# Antibody variants against a TubC docking domain protein

The target was a TubC N-terminal docking domain-containing protein from Pseudomonadaceae.

Target sequence: MAAIDYLKQLGLRAQRKGSRVYVSPKARITDDVRRYVKSHRLELLAELSANDGIARKMHWQITLSGKTLCTMIGEPMTHTEALEAARFRWPDAEVQ

Starting antibody Fv: VH: QVQLVQSGAEVKKPGSSVKVSCKASGYTSTGPNLHWVRQAPGQGLEWIGVILILFGVTAYNQKFKGRATITADKSTSTAYMELSSLRSEDTAVYYCAREGRSDYDYYRYFEVWGQGTLVTVSS VL: QIQLTQSPSSLSASVGDRVTITCSASSSVSSIYWYQQKPGKAPKAWIYKTSNLVSGVPSRFSGSGSGTDYTLTISSLQPEDFATYYCQQDDDVPYTFGGGTKVEIK

Predicted starting complex, target first:
Amino acid sequence: MAAIDYLKQLGLRAQRKGSRVYVSPKARITDDVRRYVKSHRLELLAELSANDGIARKMHWQITLSGKTLCTMIGEPMTHTEALEAARFRWPDAEVQ
Amino acid sequence: QVQLVQSGAEVKKPGSSVKVSCKASGYTSTGPNLHWVRQAPGQGLEWIGVILILFGVTAYNQKFKGRATITADKSTSTAYMELSSLRSEDTAVYYCAREGRSDYDYYRYFEVWGQGTLVTVSS
Amino acid sequence: QIQLTQSPSSLSASVGDRVTITCSASSSVSSIYWYQQKPGKAPKAWIYKTSNLVSGVPSRFSGSGSGTDYTLTISSLQPEDFATYYCQQDDDVPYTFGGGTKVEIK
């Protein structure tokens, strides 16, 4: 039984954002659920990445004040993940 | 107290590759930003690129695009810089350098440096 | 990319002298960083955000400037200040350094 099926049986949804697993709704998250997600994190990440339908790129153009700054390179990222990473070093950055 | 210890000197032939390691102590789950900088004999400093270790993403000086690859292994607290298609002009001391651990901009300079790794490219 | 031009490229001065090193940027930057390097050693961070001394840097050092023109000043040169000083910018990628100013003690 896949790790995601355990969560679904409890009425929970899981979503992958980068290297993190987000579980909802919060009202149904018990301590047992928290422990399960922690102990099965890599399994959940693998199961979720295949099916979420969100476009990912390895190369992102970083712009700052409308000017291209550099190309950021990593494992495949969504736009949201790339933006978080870029803004960690360049707070007002945009990515494309 | 963070220390950066780099791998030993290397002698390489033109056209080959080199991979320099940089081992850090005191890394946390938030990770620092780690830079690579080189200095040719008798010359100034040249920035190669950065890895944002928390996110596993890199950015490079365009001069080295396609030749430089920066990676990190969190389990061993070790970063690597690989430079391919080596030329005699790549002869330099290669440094790793870490930014400070602040969320604020005042520690975003190269706070801690490794001891340097001499890479000599000669026939 | 932003070019940083340091002046002078080298200087020789006596213990106790006031020394000023300049760093000019090819376009406006928000701040400048300074590094000290002694022969055979890695650079050390010295001044950050134009005017802030890194912990342990003697108070005889100071930094100032804005826009394109920045300075590092040593109010009373000491024998241990023999080194090369580099300015650096991080407003644009690639990050760039000045060519260095070698300070020698007479």

Every structure here was predicted, and every outcome came from comparing computed interfaces rather than from measurement.

## Variant 1

R to L at position H:108 and V to T at position L:93 together scored far below the starting design. (H: and L: mark the antibody's heavy and light chains, each numbered sequentially; target residues have no prefix.) H:R108, in CDR-H3, had hydrogen-bonded to the F88 backbone and leaned on R89, while L:V93, in CDR-L3, lay against L69 and C70. The variant could not be placed reliably, and neither replacement could be blamed alone.

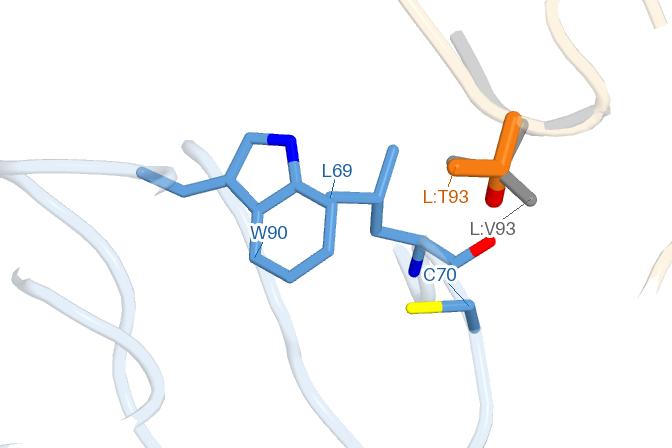
V to T at position L:93, overlaid on the earlier pose, with the old side chain gray, the new one orange and target residues L69, C70 and W90 blue. Here and below, any dashes link polar atoms that lie close in one sampled model; only those that persist from model to model count as bonds in the text.

## Variant 2

Combining V to S at position H:57 with Y to I at position L:95 was predicted to impair binding severely. H:V57, in CDR-H2, had nestled against M72 and M77, and L:Y95, in CDR-L3, had hydrogen-bonded to R89. No dependable pose emerged, but serine plausibly suited the greasy methionines poorly, and isoleucine lacked a hydroxyl for the bond.

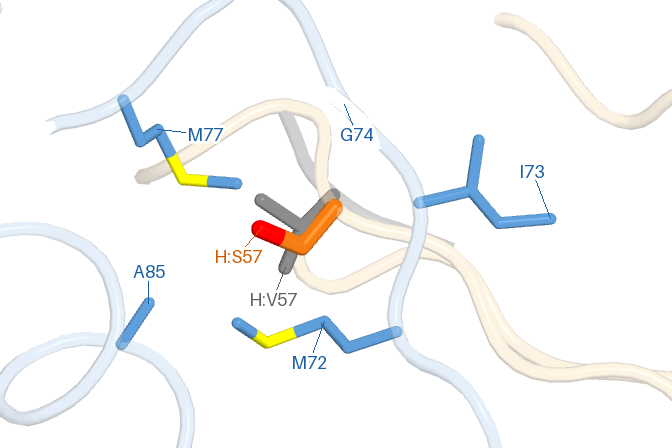
V to S at position H:57, overlaid on the earlier pose near M72, I73 and M77.

## Variant 3

With G to M at position H:56, the variant outperformed the starting design in silico and became the parent, the design on which further replacements were made. Both residues at this CDR-H2 position only grazed I73 and G74, so the contacts did not explain the gain.

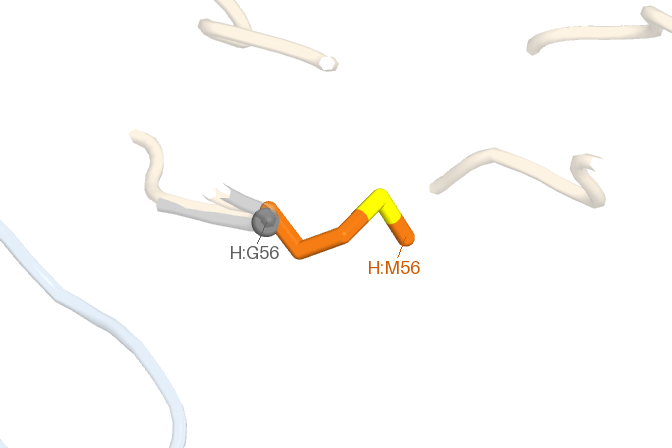
G to M at position H:56, with no target residue near enough to draw.

## Variant 4

D to K at position L:92 scored far below the parent. This CDR-L3 aspartate only brushed K67, T68 and L69 in the parent, although it had formed a salt bridge with K67 in the starting design. Lysine put a positive charge beside K67, suggesting repulsion.

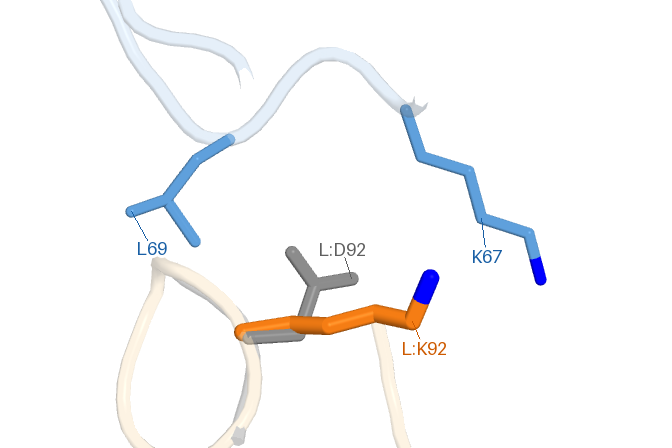
D to K at position L:92 near K67 and L69, with the old binder overlaid on the new pose.

## Variant 5

A variant carrying T to A at position H:58 and S to A at position H:102 greatly underperformed the parent in silico. H:T58, in CDR-H2, had hydrogen-bonded to the I73 backbone through both its backbone and its side chain, and H:S102, in CDR-H3, had rested on F88. Losing either hydroxyl may have mattered, but the new pose was too uncertain to tell.

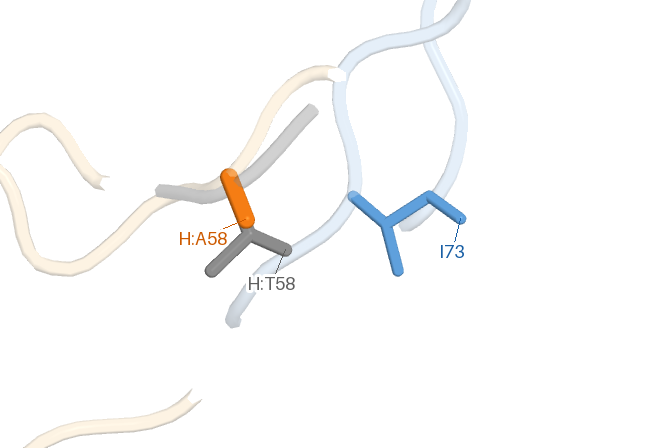
T to A at position H:58, beside I73.

## Variant 6

R to Y at position H:108, paired with Y to H at position L:95, was predicted to improve binding, and both were carried forward. H:Y108 still lay against R89, though without arginine's bond to the F88 backbone. L:H95 scarcely reached R89, whereas tyrosine had hydrogen-bonded to R89 and W90. Removing a positive charge near R89 perhaps outweighed these losses, but the replacements were not tested separately.

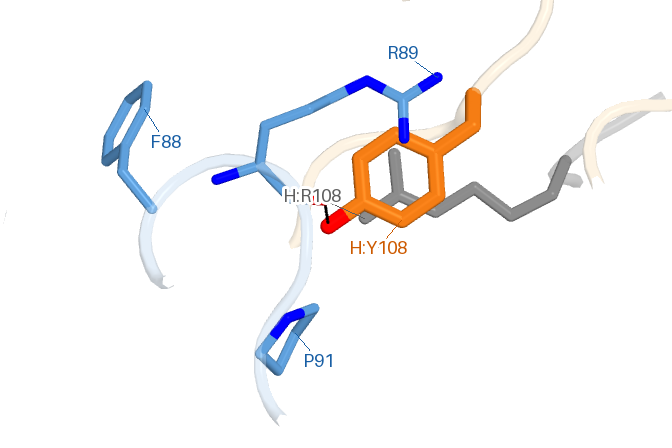
R to Y at position H:108, with F88, R89 and P91.

## Variant 7

L to V at position H:52 scored below the parent. Leucine in this CDR-H2 position had reached R89, while the shorter valine met F88 instead. The extra reach toward R89 therefore seemed useful.

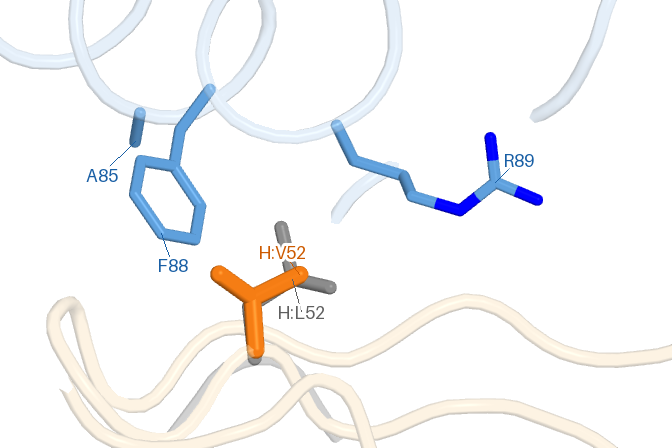
L to V at position H:52, with A85, F88 and R89.

## Variant 8

The replacement of E to D at position H:99, in CDR-H3, underperformed in silico. Aspartate preserved the salt bridge with R89 but lost glutamate's packing against it. Side-chain length apparently mattered as well as charge.

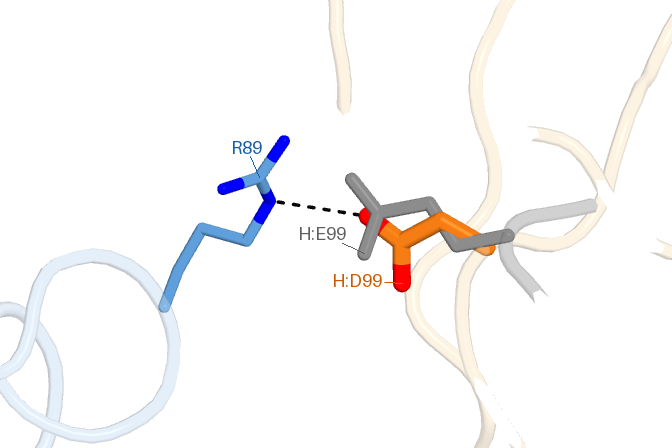
E to D at position H:99, beside R89.

## Variant 9

V to H at position H:57 plus V to K at position L:93 scored far below the parent. The valines had covered hydrophobic patches, M72 and M77 for H:V57 and L69 and C70 for L:V93. Larger, more polar residues probably fitted poorly, although there was no trustworthy pose to check.

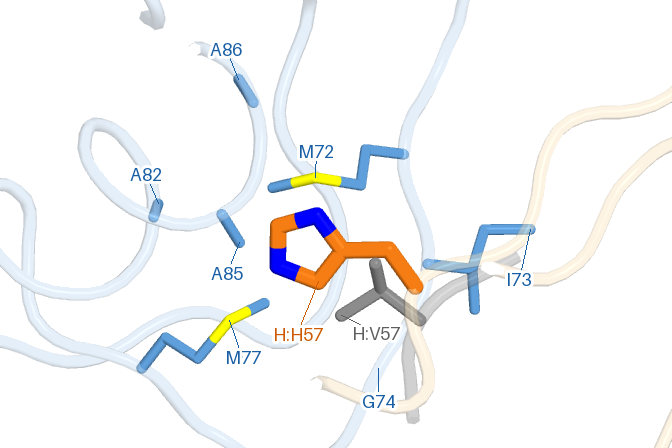
V to H at position H:57, overlaid on the earlier pose near M72, M77 and A85.

## Variant 10

Together, Y to F at position H:108 and D to R at position L:90 were predicted to impair binding sharply. The salt bridge from L:D90, in CDR-L3, to R89 gave way to neighbouring positive charges, and H:F108 lost steady contact with the target. A new hydrogen bond from L:H95 to R89 did not compensate. Charge reversal was a likely cause, though it was not isolated.

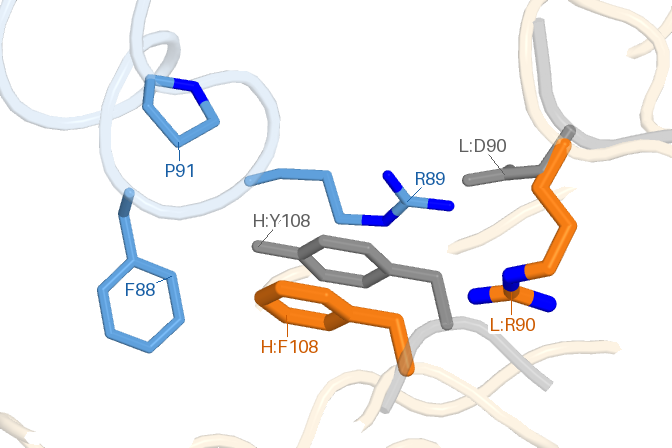
Y to F at position H:108 and D to R at position L:90, with F88, R89 and P91.

## Variant 11

L to K at position H:54 with H to L at position L:95 scored above the parent, and the variant took its place. In CDR-H2, H:K54 rested on F88 as leucine had, and L:L95 remained at the fringe of R89. The visible gains lay elsewhere: H:Y108 hydrogen-bonded to the F88 backbone, and L:V93 reached W90. The pair may have helped indirectly, by letting the interface settle differently.

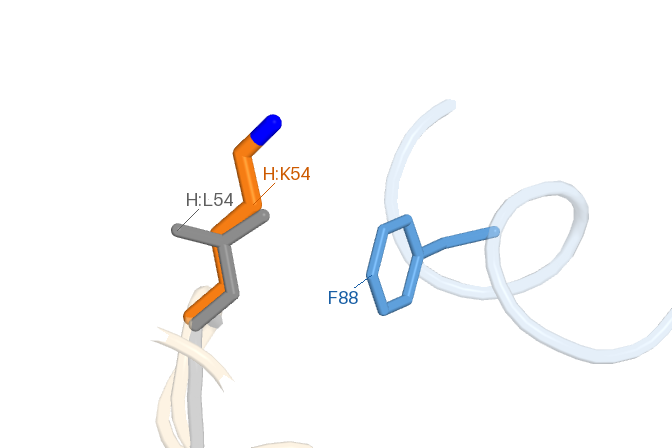
L to K at position H:54, beside F88.

## Variant 12

With T to L at position H:58 and D to W at position L:91, the variant underperformed in silico. H:L58 kept the backbone-to-backbone bond with I73 but lost the one from threonine's hydroxyl. In CDR-L3, L:W91 only skimmed L69, as aspartate had. The missing hydroxyl was a plausible cause, consistent with variant 5, though both variants carried a second replacement.

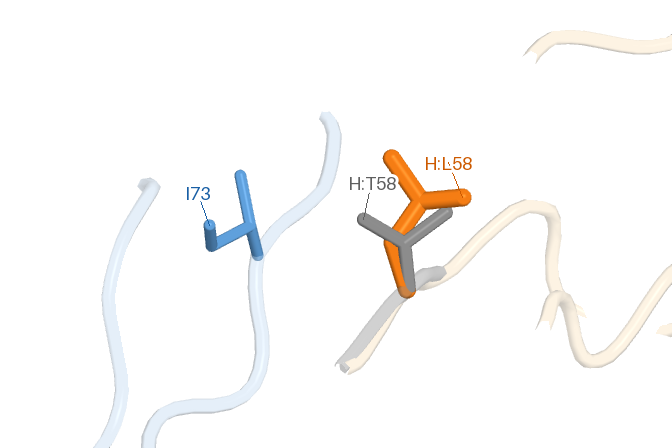
T to L at position H:58, beside I73.

## Variant 13

Y to V at position H:106 scored about level with the parent and was not kept. This CDR-H3 tyrosine had made only glancing contact with P91, and valine made no consistent contact, so there was apparently little to lose.

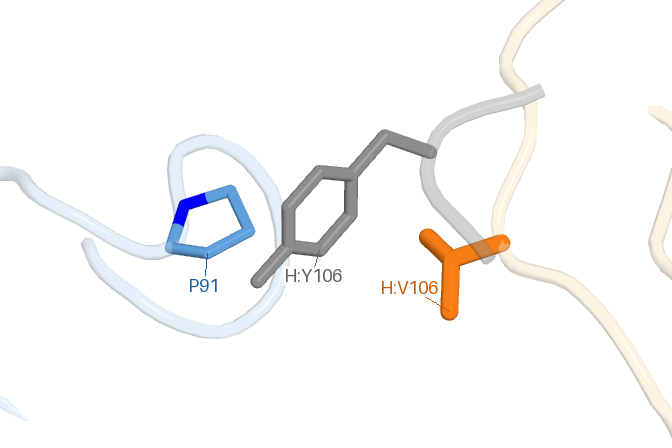
Y to V at position H:106, near P91.

## Variant 14

F to H at position H:55 alongside V to A at position L:93 was predicted to impair binding greatly. H:F55, in CDR-H2, had lain across E84, A85 and F88 on a target helix, while L:V93 touched L69, C70 and W90. Both replacements reduced hydrophobic surface, which may explain why no convincing pose was found.

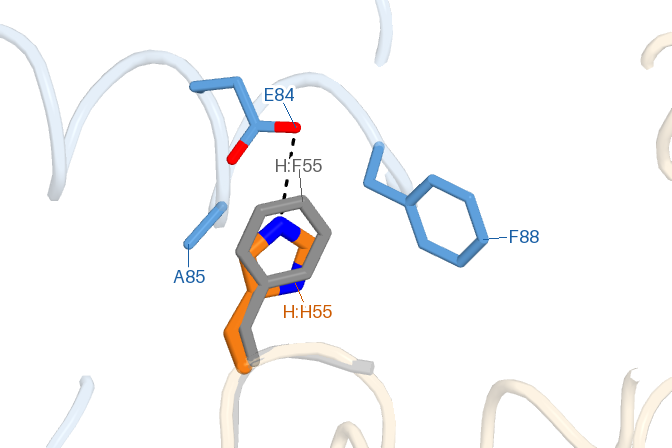
F to H at position H:55, with E84, A85 and F88.

## Variant 15

Pairing F to L at position H:55 with Y to N at position H:106 gave a variant that scored far below the parent. Its placement was uncertain. Because H:106 had tolerated valine, suspicion fell on the loss of the H:F55 ring from the helix, though an effect of asparagine could not be excluded.

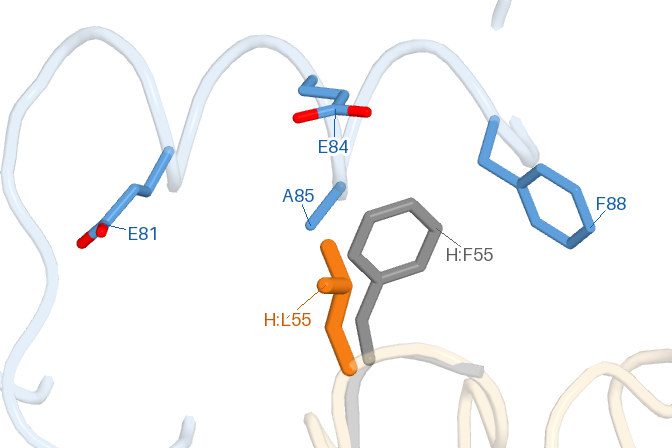
F to L at position H:55, overlaid on the earlier pose near E84, A85 and F88.

## Variant 16

E to W at position H:99 and Y to K at position H:108 underperformed in silico by a wide margin. H:W99 still pressed against R89 but could not form the salt bridge. H:K108 lost tyrosine's contacts with F88 and R89, and H:K54 came away from F88. H:H35 gained packing and a hydrogen bond with R89, evidently too little to offset the losses.

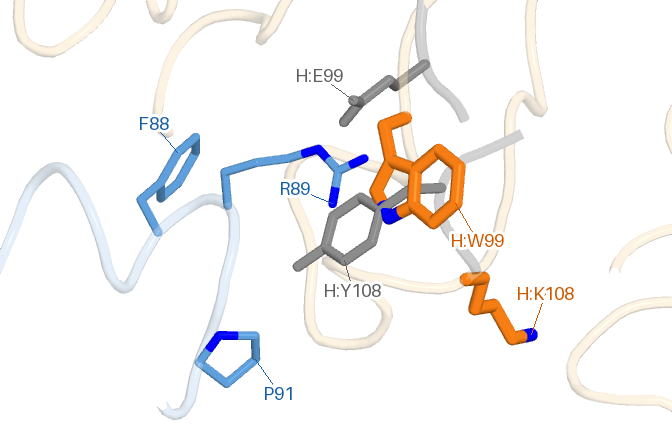
E to W at position H:99 and Y to K at position H:108, with F88, R89 and P91.

## Variant 17

D to V at position L:92 was predicted to impair binding severely. In this parent, aspartate formed a salt bridge with K67, whereas valine merely brushed L69. Since both a neutral residue here and a positive one in variant 4 fared poorly, the negative charge itself appeared important.

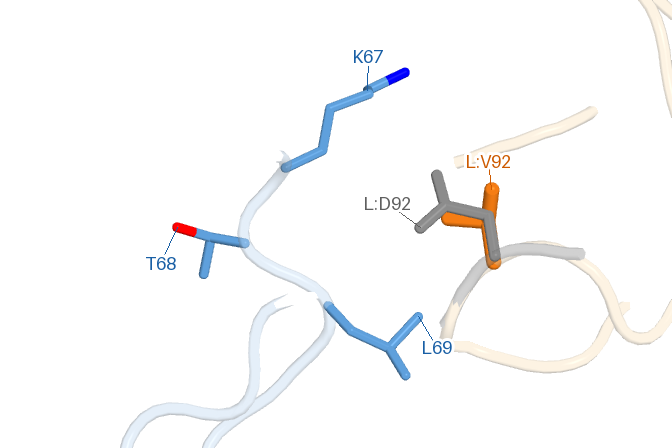
D to V at position L:92, with K67, T68 and L69.

## The best design and what the predictions favored

Variant 11 was the best overall and scored far above the starting design. It carried L to K at position H:54, G to M at position H:56, R to Y at position H:108 and, by way of histidine, Y to L at position L:95.

Final sequence: VH: QVQLVQSGAEVKKPGSSVKVSCKASGYTSTGPNLHWVRQAPGQGLEWIGVILIKFMVTAYNQKFKGRATITADKSTSTAYMELSSLRSEDTAVYYCAREGRSDYDYYYYFEVWGQGTLVTVSS VL: QIQLTQSPSSLSASVGDRVTITCSASSSVSSIYWYQQKPGKAPKAWIYKTSNLVSGVPSRFSGSGSGTDYTLTISSLQPEDFATYYCQQDDDVPLTFGGGTKVEIK

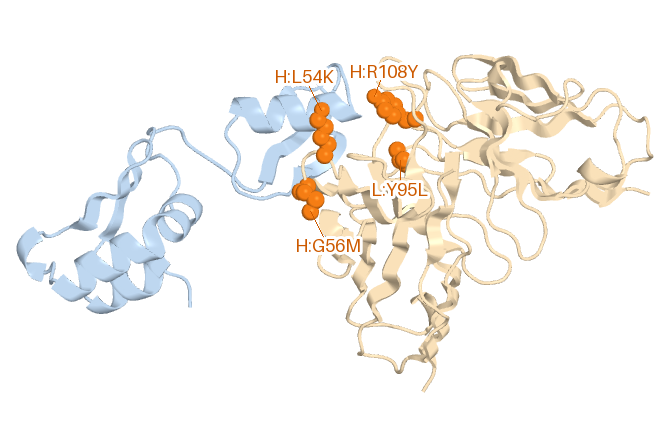
The whole final complex, with the target pale blue, the binder pale orange and side chains that differ from the start as orange spheres.

The predictions favored acidic partners for the target's positive charges: H:E99 and L:D90 for R89, and L:D92 for K67. Reach counted around R89, with glutamate preferred to aspartate at H:99 and leucine to valine at H:52.

Paired replacements, which gave less direct evidence, pointed to phenylalanine at H:55 against the helix, and to valines at H:57 by M72 and M77 and at L:93 by L69, C70 and W90. They also supported threonine at H:58 and tyrosine at H:108 for hydrogen bonds to the backbones of I73 and F88. H:106 and L:95 appeared more accommodating.

The predictions argued against placing positive charges beside K67 or R89, removing the acids that paired with them, or making the side chains at H:55, H:57 and L:93 smaller or more polar.